The binder, a nanobody, covers a largely helical face of the KEOPS complex Pcc1-like subunit from a Candidatus Bathyarchaeota archaeon, where hydrophobic side chains lie among charged ones.

Target: MERVDPSGPVYAEITIDLPGDLADVMEGSLAPEVERPTSERSQVEVVAGEGKLVIRIKASDVAALRAAVNSYLRWVGAILDVVGSIE

Starting nanobody: QVQLVESGGGLVQAGGSLRLSCVVSGSTFSNNIMGWYRQAPGKQRELVAAIFRGGHAKYVDSVKGRFTISKDNAKKTVYLQMNSLKPEDTADYFCNLLLLGDDPTKVWGQGTQVTVSS

Here is the predicted structure of the unmutated complex.
Amino acid sequence: MERVDPSGPVYAEITIDLPGDLADVMEGSLAPEVERPTSERSQVEVVAGEGKLVIRIKASDVAALRAAVNSYLRWVGAILDVVGSIE
Amino acid sequence: QVQLVESGGGLVQAGGSLRLSCVVSGSTFSNNIMGWYRQAPGKQRELVAAIFRGGHAKYVDSVKGRFTISKDNAKKTVYLQMNSLKPEDTADYFCNLLLLGDDPTKVWGQGTQVTVSS
Repeated sequence: MERVDPSGPVYAEITIDLPGDLADVMEGSLAPEVERPTSERSQVEVVAGEGKLVIRIKASDVAALRAAVNSYLRWVGAILDVVGSIE
Repeated sequence: QVQLVESGGGLVQAGGSLRLSCVVSGSTFSNNIMGWYRQAPGKQRELVAAIFRGGHAKYVDSVKGRFTISKDNAKKTVYLQMNSLKPEDTADYFCNLLLLGDDPTKVWGQGTQVTVSS
């Protein structure tokens, strides 16, 4: 059974296909959160282009990665809920 | 604590215009997602317009071309300019702010009544 090194960095990339200008809306809406990371143990990049939103996360450990993933998906969900009310 | 205070509602004839204002008190204005919702008698509250942190604005189809949402960061105010008003626009209009924080939360104003007579 292989042991994972808990001190090494871990990475996640989340790609969400979003129609119309929603990827741009999402990128702009998340920008302040990217500049104020959820913890010192993670760094996040959010990029929109060609109908895709890409969230890239680098974290010091799995617990930090999980926390950042959960936060960003929760925020994406809240913003999409506002958009869904329009339609 | 964040408070939202709407103003600008009133009685107007069909075809007329009104501008609603929502003044935000607290330290969270400049990077917030804000919207205007309305609720007509006997109906559920519906979103009318939203303005997102990147400045994008979105509208329900029934108001596109007639309503414009905008904000003034210096005055901590969000506006809804309503032109070519119709009796169907009669409703209580509510300002809304989405706080993203640890757990996303909506903050509501008290509402301002808009009545459009034929």

All structures and binding effects here are computed, and none has been measured. Numbering runs sequentially along each chain, without an antibody scheme. Every mutation is in the binder, and each mutant is built on and compared with the incumbent, the best design so far.

## Mutant 1

Q: Phe52 in CDR2 rests against target Val25, Ile79, Val82 and Val83, and the Gly101 backbone in CDR3 hydrogen-bonds to target Trp75. What does F52L+G101N do?

A: It is predicted to be damaging. Asn101 keeps the backbone bond, but Leu52 reaches only Val25 and Val83. Leucine may be too small for this hydrophobic patch, though either mutation could be responsible.

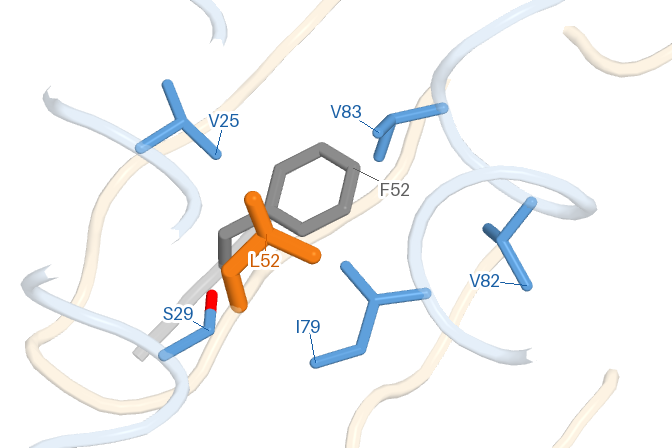
F52L beside target Val25, Ile79, Val82 and Val83, with the old side chain gray, the new one orange and target residues blue. Each close-up shows one of several predicted models, with close polar atoms joined by dashes; some don't hold up in repeat predictions, and the text doesn't count them.

## Mutant 2

Q: Near Phe52 and its hydrophobic partners, the binder's His56 touches target Asp24 and Val25. How does F52Y+H56G fare?

A: This pair is predicted to be damaging. Tyr52 retains only Val25, and Gly56 makes no lasting contact. The added hydroxyl may suit the nonpolar patch poorly, and glycine leaves nothing to cover Val25.

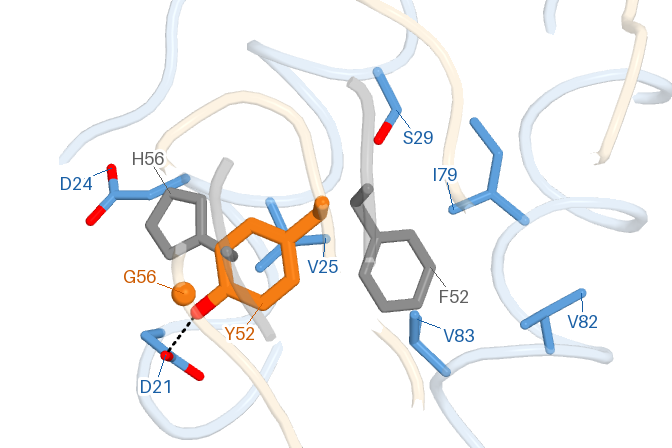
F52Y+H56G with target Asp24, Val25, Ile79, Val82 and Val83.

## Mutant 3

Q: Arg53 in CDR2 forms a salt bridge with target Glu33, touches Pro32 and hydrogen-bonds to the Ser29 backbone. His56 lies against target Asp24 and Val25. What follows from R53G+H56V?

A: The change is predicted to be advantageous, and this mutant becomes the incumbent. Gly53 bonds to Ser29 through its backbone, Val56 touches Val25, and Phe52 gains target Ile86. Smaller residues may let the loop sit better, outweighing the lost salt bridges from Arg53 to Glu33 and from binder Lys106 to target Asp81.

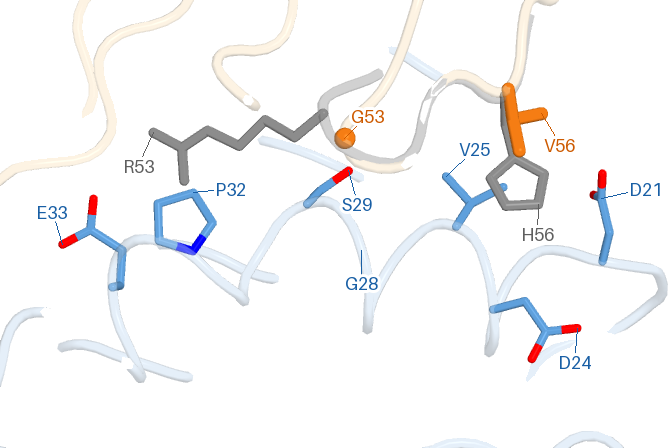
R53G+H56V with target Asp24, Val25, Ser29, Pro32 and Glu33.

## Mutant 4

Q: Gly54 in CDR2 only grazes target Gly28, while Pro104 in CDR3 meets target Arg74, Trp75 and Ala78. What about G54Y+P104I?

A: The pair is predicted to be advantageous and is carried forward. Tyr54 lies over target Glu27 and Gly28 and hydrogen-bonds to Glu27, while Ile104 keeps proline's partners. Lacking a side chain, Gly28 plausibly leaves room for a ring, though the two mutations' shares are unresolved.

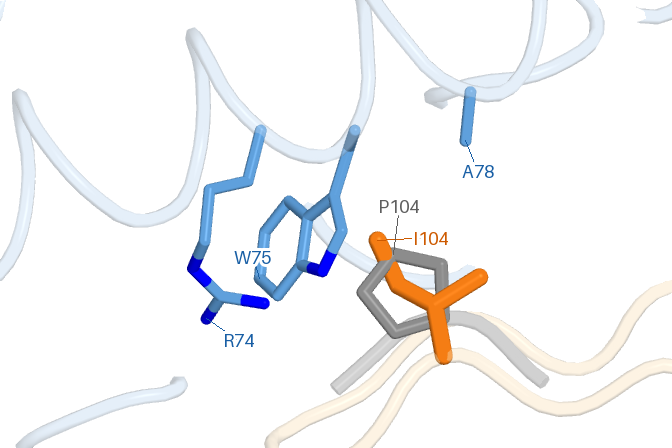
P104I with target Arg74, Trp75 and Ala78.

## Mutant 5

Q: Ile33 in CDR1 touches target Ser29 and Ile79, and Tyr54 covers target Glu27 and Gly28. What is the effect of I33F+Y54V?

A: It is predicted to be severely damaging. Phe33 meets target Val82 instead, Val54 scarcely reaches Gly28, and Gly53 loses its bond to Ser29. Binder Asn32 gains hydrogen bonds, but these apparently cannot offset possible crowding at 33 and the missing ring at 54.

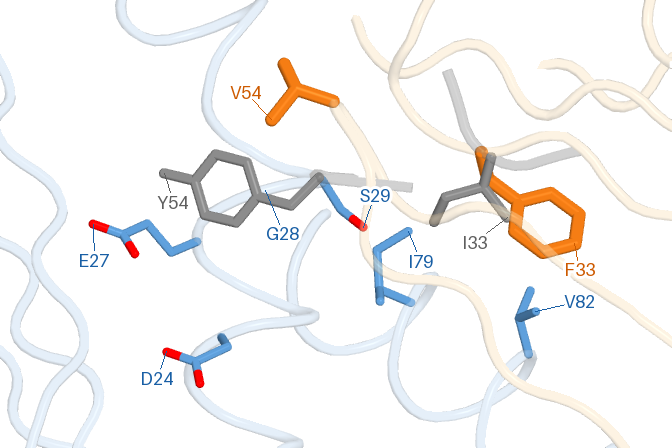
I33F+Y54V with target Glu27, Gly28, Ser29, Ile79 and Val82.

## Mutant 6

Q: In CDR3, Leu98 touches target Ala78, and the Asp102 backbone hydrogen-bonds to target Arg74. How does L98P+D102P compare?

A: The two prolines together are predicted to be damaging. Pro98 contacts target Val82, Pro102 has no stable partner, and binder Leu100 loses target Glu33 and Trp75. Proline restricts the backbone and lacks an amide hydrogen, so the loop probably changes shape.

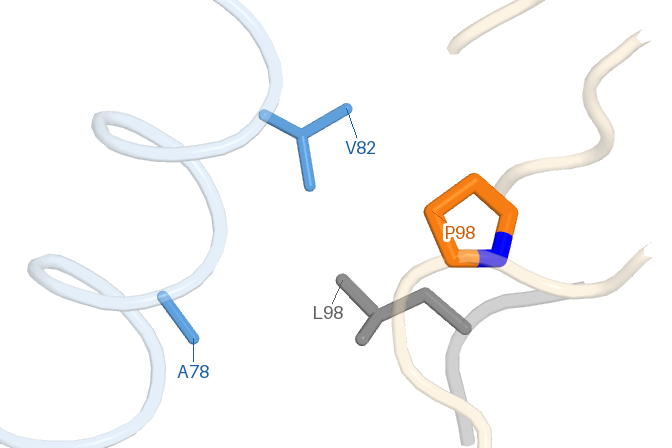
L98P with target Ala78 and Val82.

## Mutant 7

Q: Tyr54 hydrogen-bonds to target Glu27, and Leu100 in CDR3 sits against target Glu33 and Trp75. What does Y54F+L100F bring?

A: The result is predicted to be strongly damaging. Phe54 still covers Glu27 and Gly28 but has no hydroxyl to bond with. Phe100 keeps leucine's partners and adds target Ile79. The lost bond may matter, as may strain from the bulkier residue at 100, but the contacts hardly explain so large a drop.

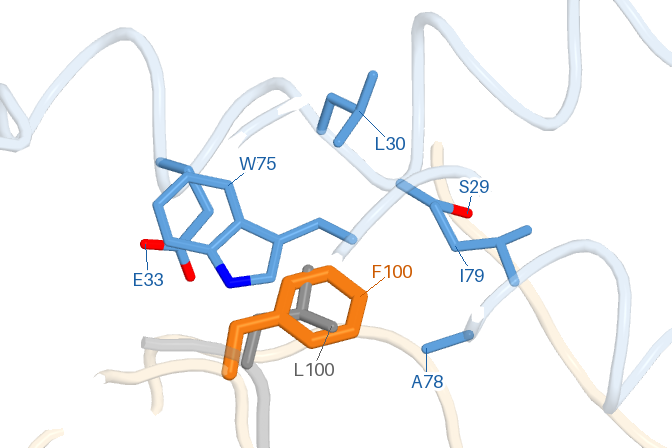
L100F with target Glu33, Trp75 and Ile79.

## Mutant 8

Q: Ile33 lies against target Ser29 and Ile79. What happens with I33V, one carbon smaller?

A: This mutation is predicted to be advantageous, giving a new incumbent. Val33 only brushes Ser29, Ile79 and Val82, but binder Asn31 gains target Ala31, and the Gly101 backbone gains a hydrogen bond to target Glu33. Less bulk here may let the surrounding loops settle closer.

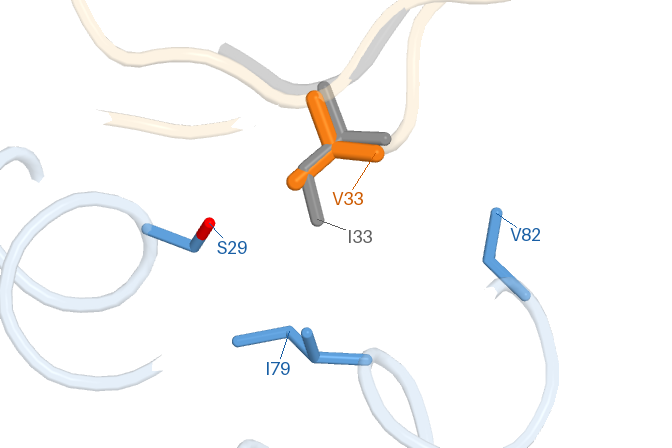
I33V with target Ser29, Ile79 and Val82.

## Mutant 9

Q: Tyr54 covers target Gly28 and bonds to Glu27. What does Y54I do on its own?

A: Isoleucine is predicted to be damaging. It touches target Asp24 and Val25 instead, giving up both earlier partners. This single change suggests that hydrophobicity alone cannot replace tyrosine's flat ring and hydroxyl.

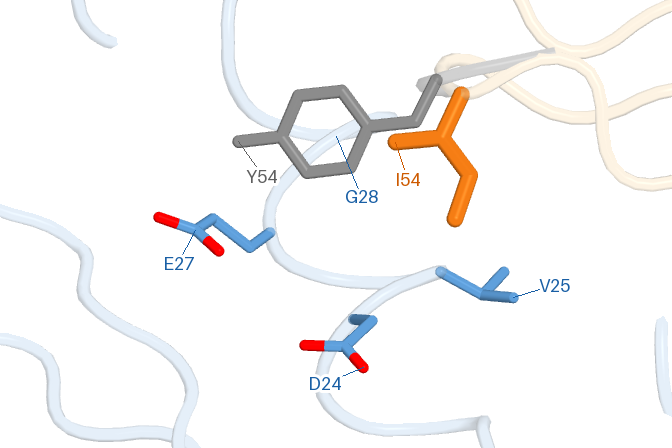
Y54I with target Asp24, Val25, Glu27 and Gly28.

## Mutant 10

Q: Lys58 in CDR2 forms salt bridges with target Asp21 and Glu87 and touches Ile86. How does K58R perform?

A: The swap is predicted to be tolerated, with no clear gain, so lysine stays. Arg58 keeps all three partners. Either long, positive side chain seems to suit these acidic residues.

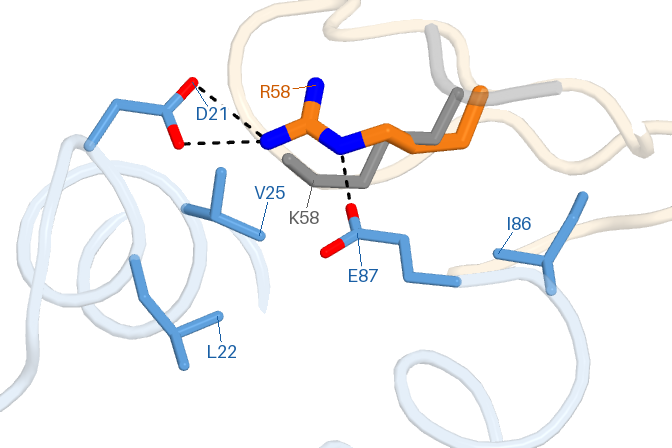
K58R with target Asp21, Ile86 and Glu87.

## Mutant 11

Q: The Gly53 backbone bonds to target Ser29, and Val56 touches target Val25. What comes of restoring the starting residues with G53R+V56H?

A: The reversal is predicted to be highly damaging. His56 keeps Val25, while Arg53 now touches target Gly28 and forms a salt bridge with Glu35. The Ser29 bond is gone, and Phe52 loses target Ile79 and Val82. The larger residues probably lift CDR2 off the hydrophobic patch.

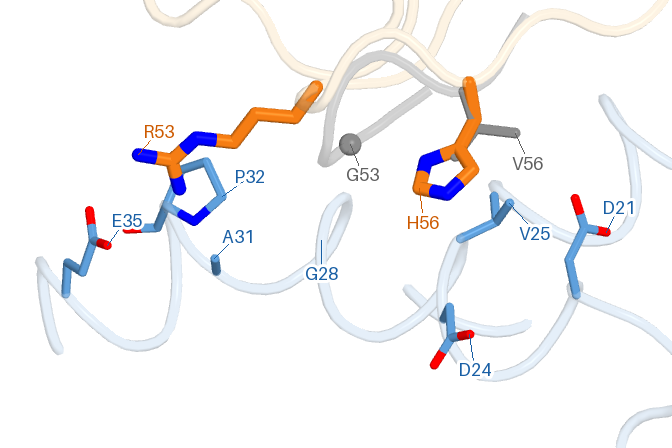
G53R+V56H with target Val25, Gly28 and Glu35.

## Mutant 12

Q: Leu98 touches target Ala78 and Ile79, and the Gly101 backbone bonds to target Glu33 and Trp75. What about L98R+G101A?

A: Together they are predicted to be very damaging. Arg98 contacts target Val82 instead, Ala101 keeps only the Trp75 bond, and Lys58 loses its bridge to target Glu87. A charge may be costly on this nonpolar surface, and alanine may disfavor a backbone shape that glycine allows.

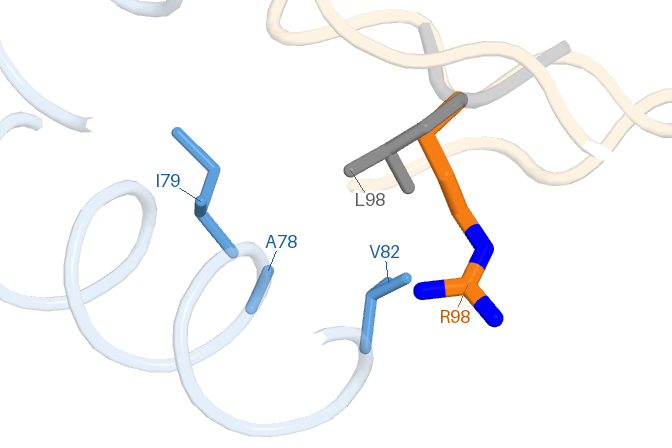
L98R with target Ala78, Ile79 and Val82.

## Mutant 13

Q: Asn32 in CDR1 makes glancing contact with target Pro32, and Tyr54 engages target Glu27 and Gly28. How does N32S+Y54G fare?

A: This mutant is predicted to be damaging. Ser32 grazes Pro32 much as before, whereas Gly54 loses Glu27 and hardly meets Gly28. Removing tyrosine is the likelier cause, in line with Y54I.

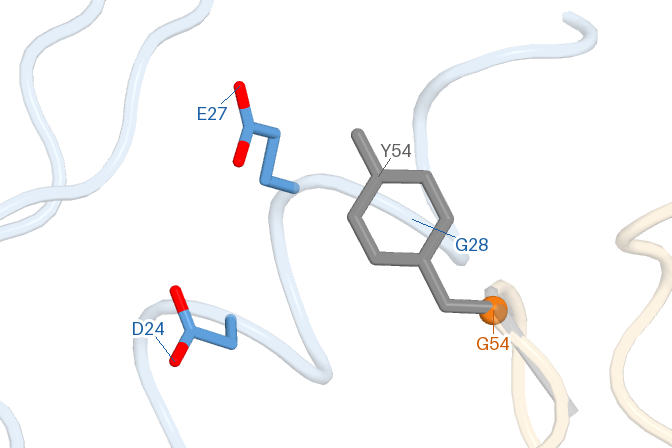
Y54G with target Asp24, Glu27 and Gly28.

## Mutant 14

Q: Asn31 in CDR1 touches target Gly28, Ala31 and Pro32. What does N31A change?

A: Alanine is predicted to be tolerated, leaving the incumbent in place. It has no persistent contact, and Gly101 loses its bond to target Glu33. However, binder Asn32 now hydrogen-bonds to Glu33 and the target's Ser29 backbone, which may compensate.

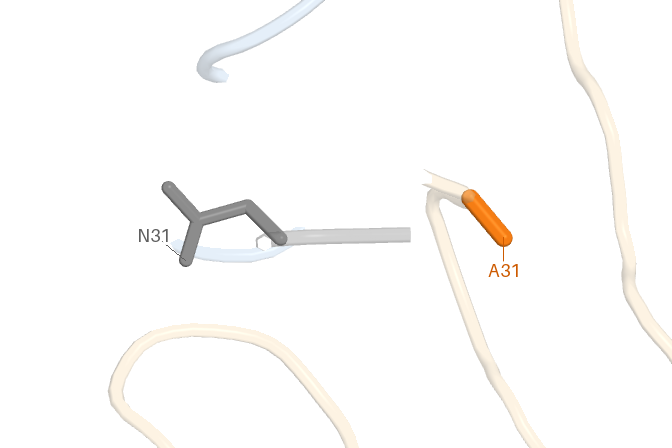
N31A with the old binder laid onto the new pose, and no target residue close enough to be drawn.

## Mutant 15

Q: Asn31 meets target Gly28, Ala31 and Pro32, and Asn32 skims Pro32. What follows from N31V+N32Y?

A: Replacing both is predicted to be damaging. Val31 keeps only Pro32, Tyr32 finds no regular partner, and Gly101 again loses target Glu33. Unlike in N31A, no asparagine remains at 32 to supply substitute bonds, which could explain the difference.

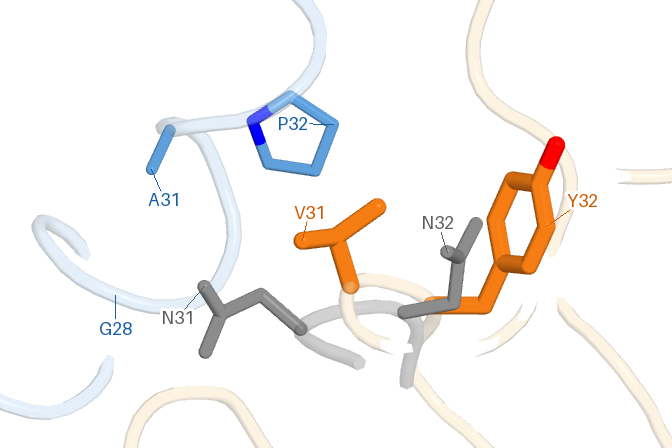
N31V+N32Y with target Gly28, Ala31 and Pro32.

## Mutant 16

Q: Gly53 hydrogen-bonds to target Ser29, and Tyr54 to target Glu27. What is the effect of G53T+Y54H?

A: The combination is predicted to be severely damaging. Thr53 touches target Gly28 and bonds to the Val25 backbone, while His54 touches target Asp24 and bonds to its backbone. Both earlier bonds disappear, suggesting that the loop has shifted to a poorer position.

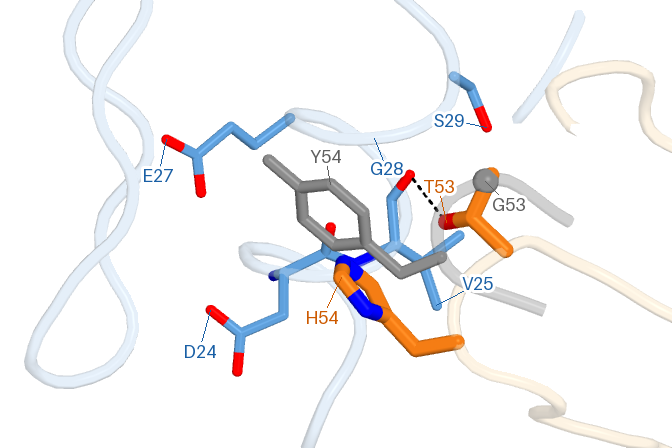
G53T+Y54H with target Asp24, Val25, Glu27, Gly28 and Ser29.

## The best design and what the target wants

Mutant 8 is the best overall, carrying I33V+R53G+G54Y+H56V+P104I. It is predicted to be strongly advantageous relative to the start, and its interface is modelled with confidence.

Final nanobody: QVQLVESGGGLVQAGGSLRLSCVVSGSTFSNNVMGWYRQAPGKQRELVAAIFGYGVAKYVDSVKGRFTISKDNAKKTVYLQMNSLKPEDTADYFCNLLLLGDDITKVWGQGTQVTVSS

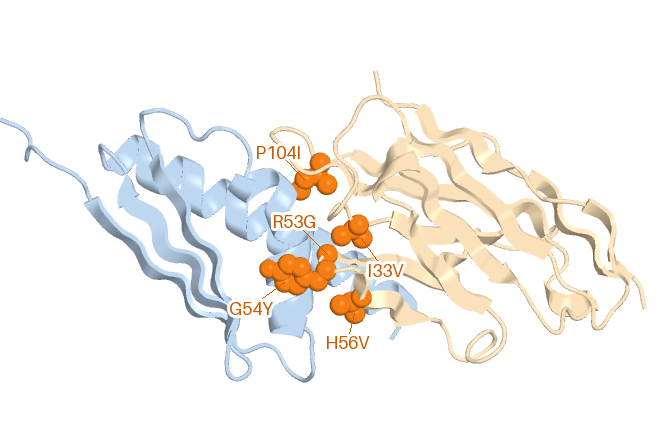
The final complex, with the target pale blue, the binder pale orange and side chains that differ from the start as orange spheres.

The predictions favor nonpolar cover for the target's hydrophobic surface: Phe52 on Val25, Ile79, Val82 and Val83, Val56 on Val25, and Leu98 on Ala78 and Ile79. Leu100 and Ile104 meet target Trp75, and framework Leu47 and Val60, never varied, meet target Ile86.

They also favor small residues near target Ser29, with valine at binder position 33 and glycine at 53. Polar contacts come from Tyr54 to target Glu27, lysine or arginine at 58 to target Asp21 and Glu87, and the backbone of Gly101 and Asp102 to target Glu33, Trp75 and Arg74. Position 31 accepts alanine.

The predictions argue against replacing Tyr54. With less certainty, because these mutations came in pairs, they also disfavor replacing Phe52 or Gly101, adding bulk at 33, 53 or 100, placing a charge at 98, and putting prolines at 98 and 102.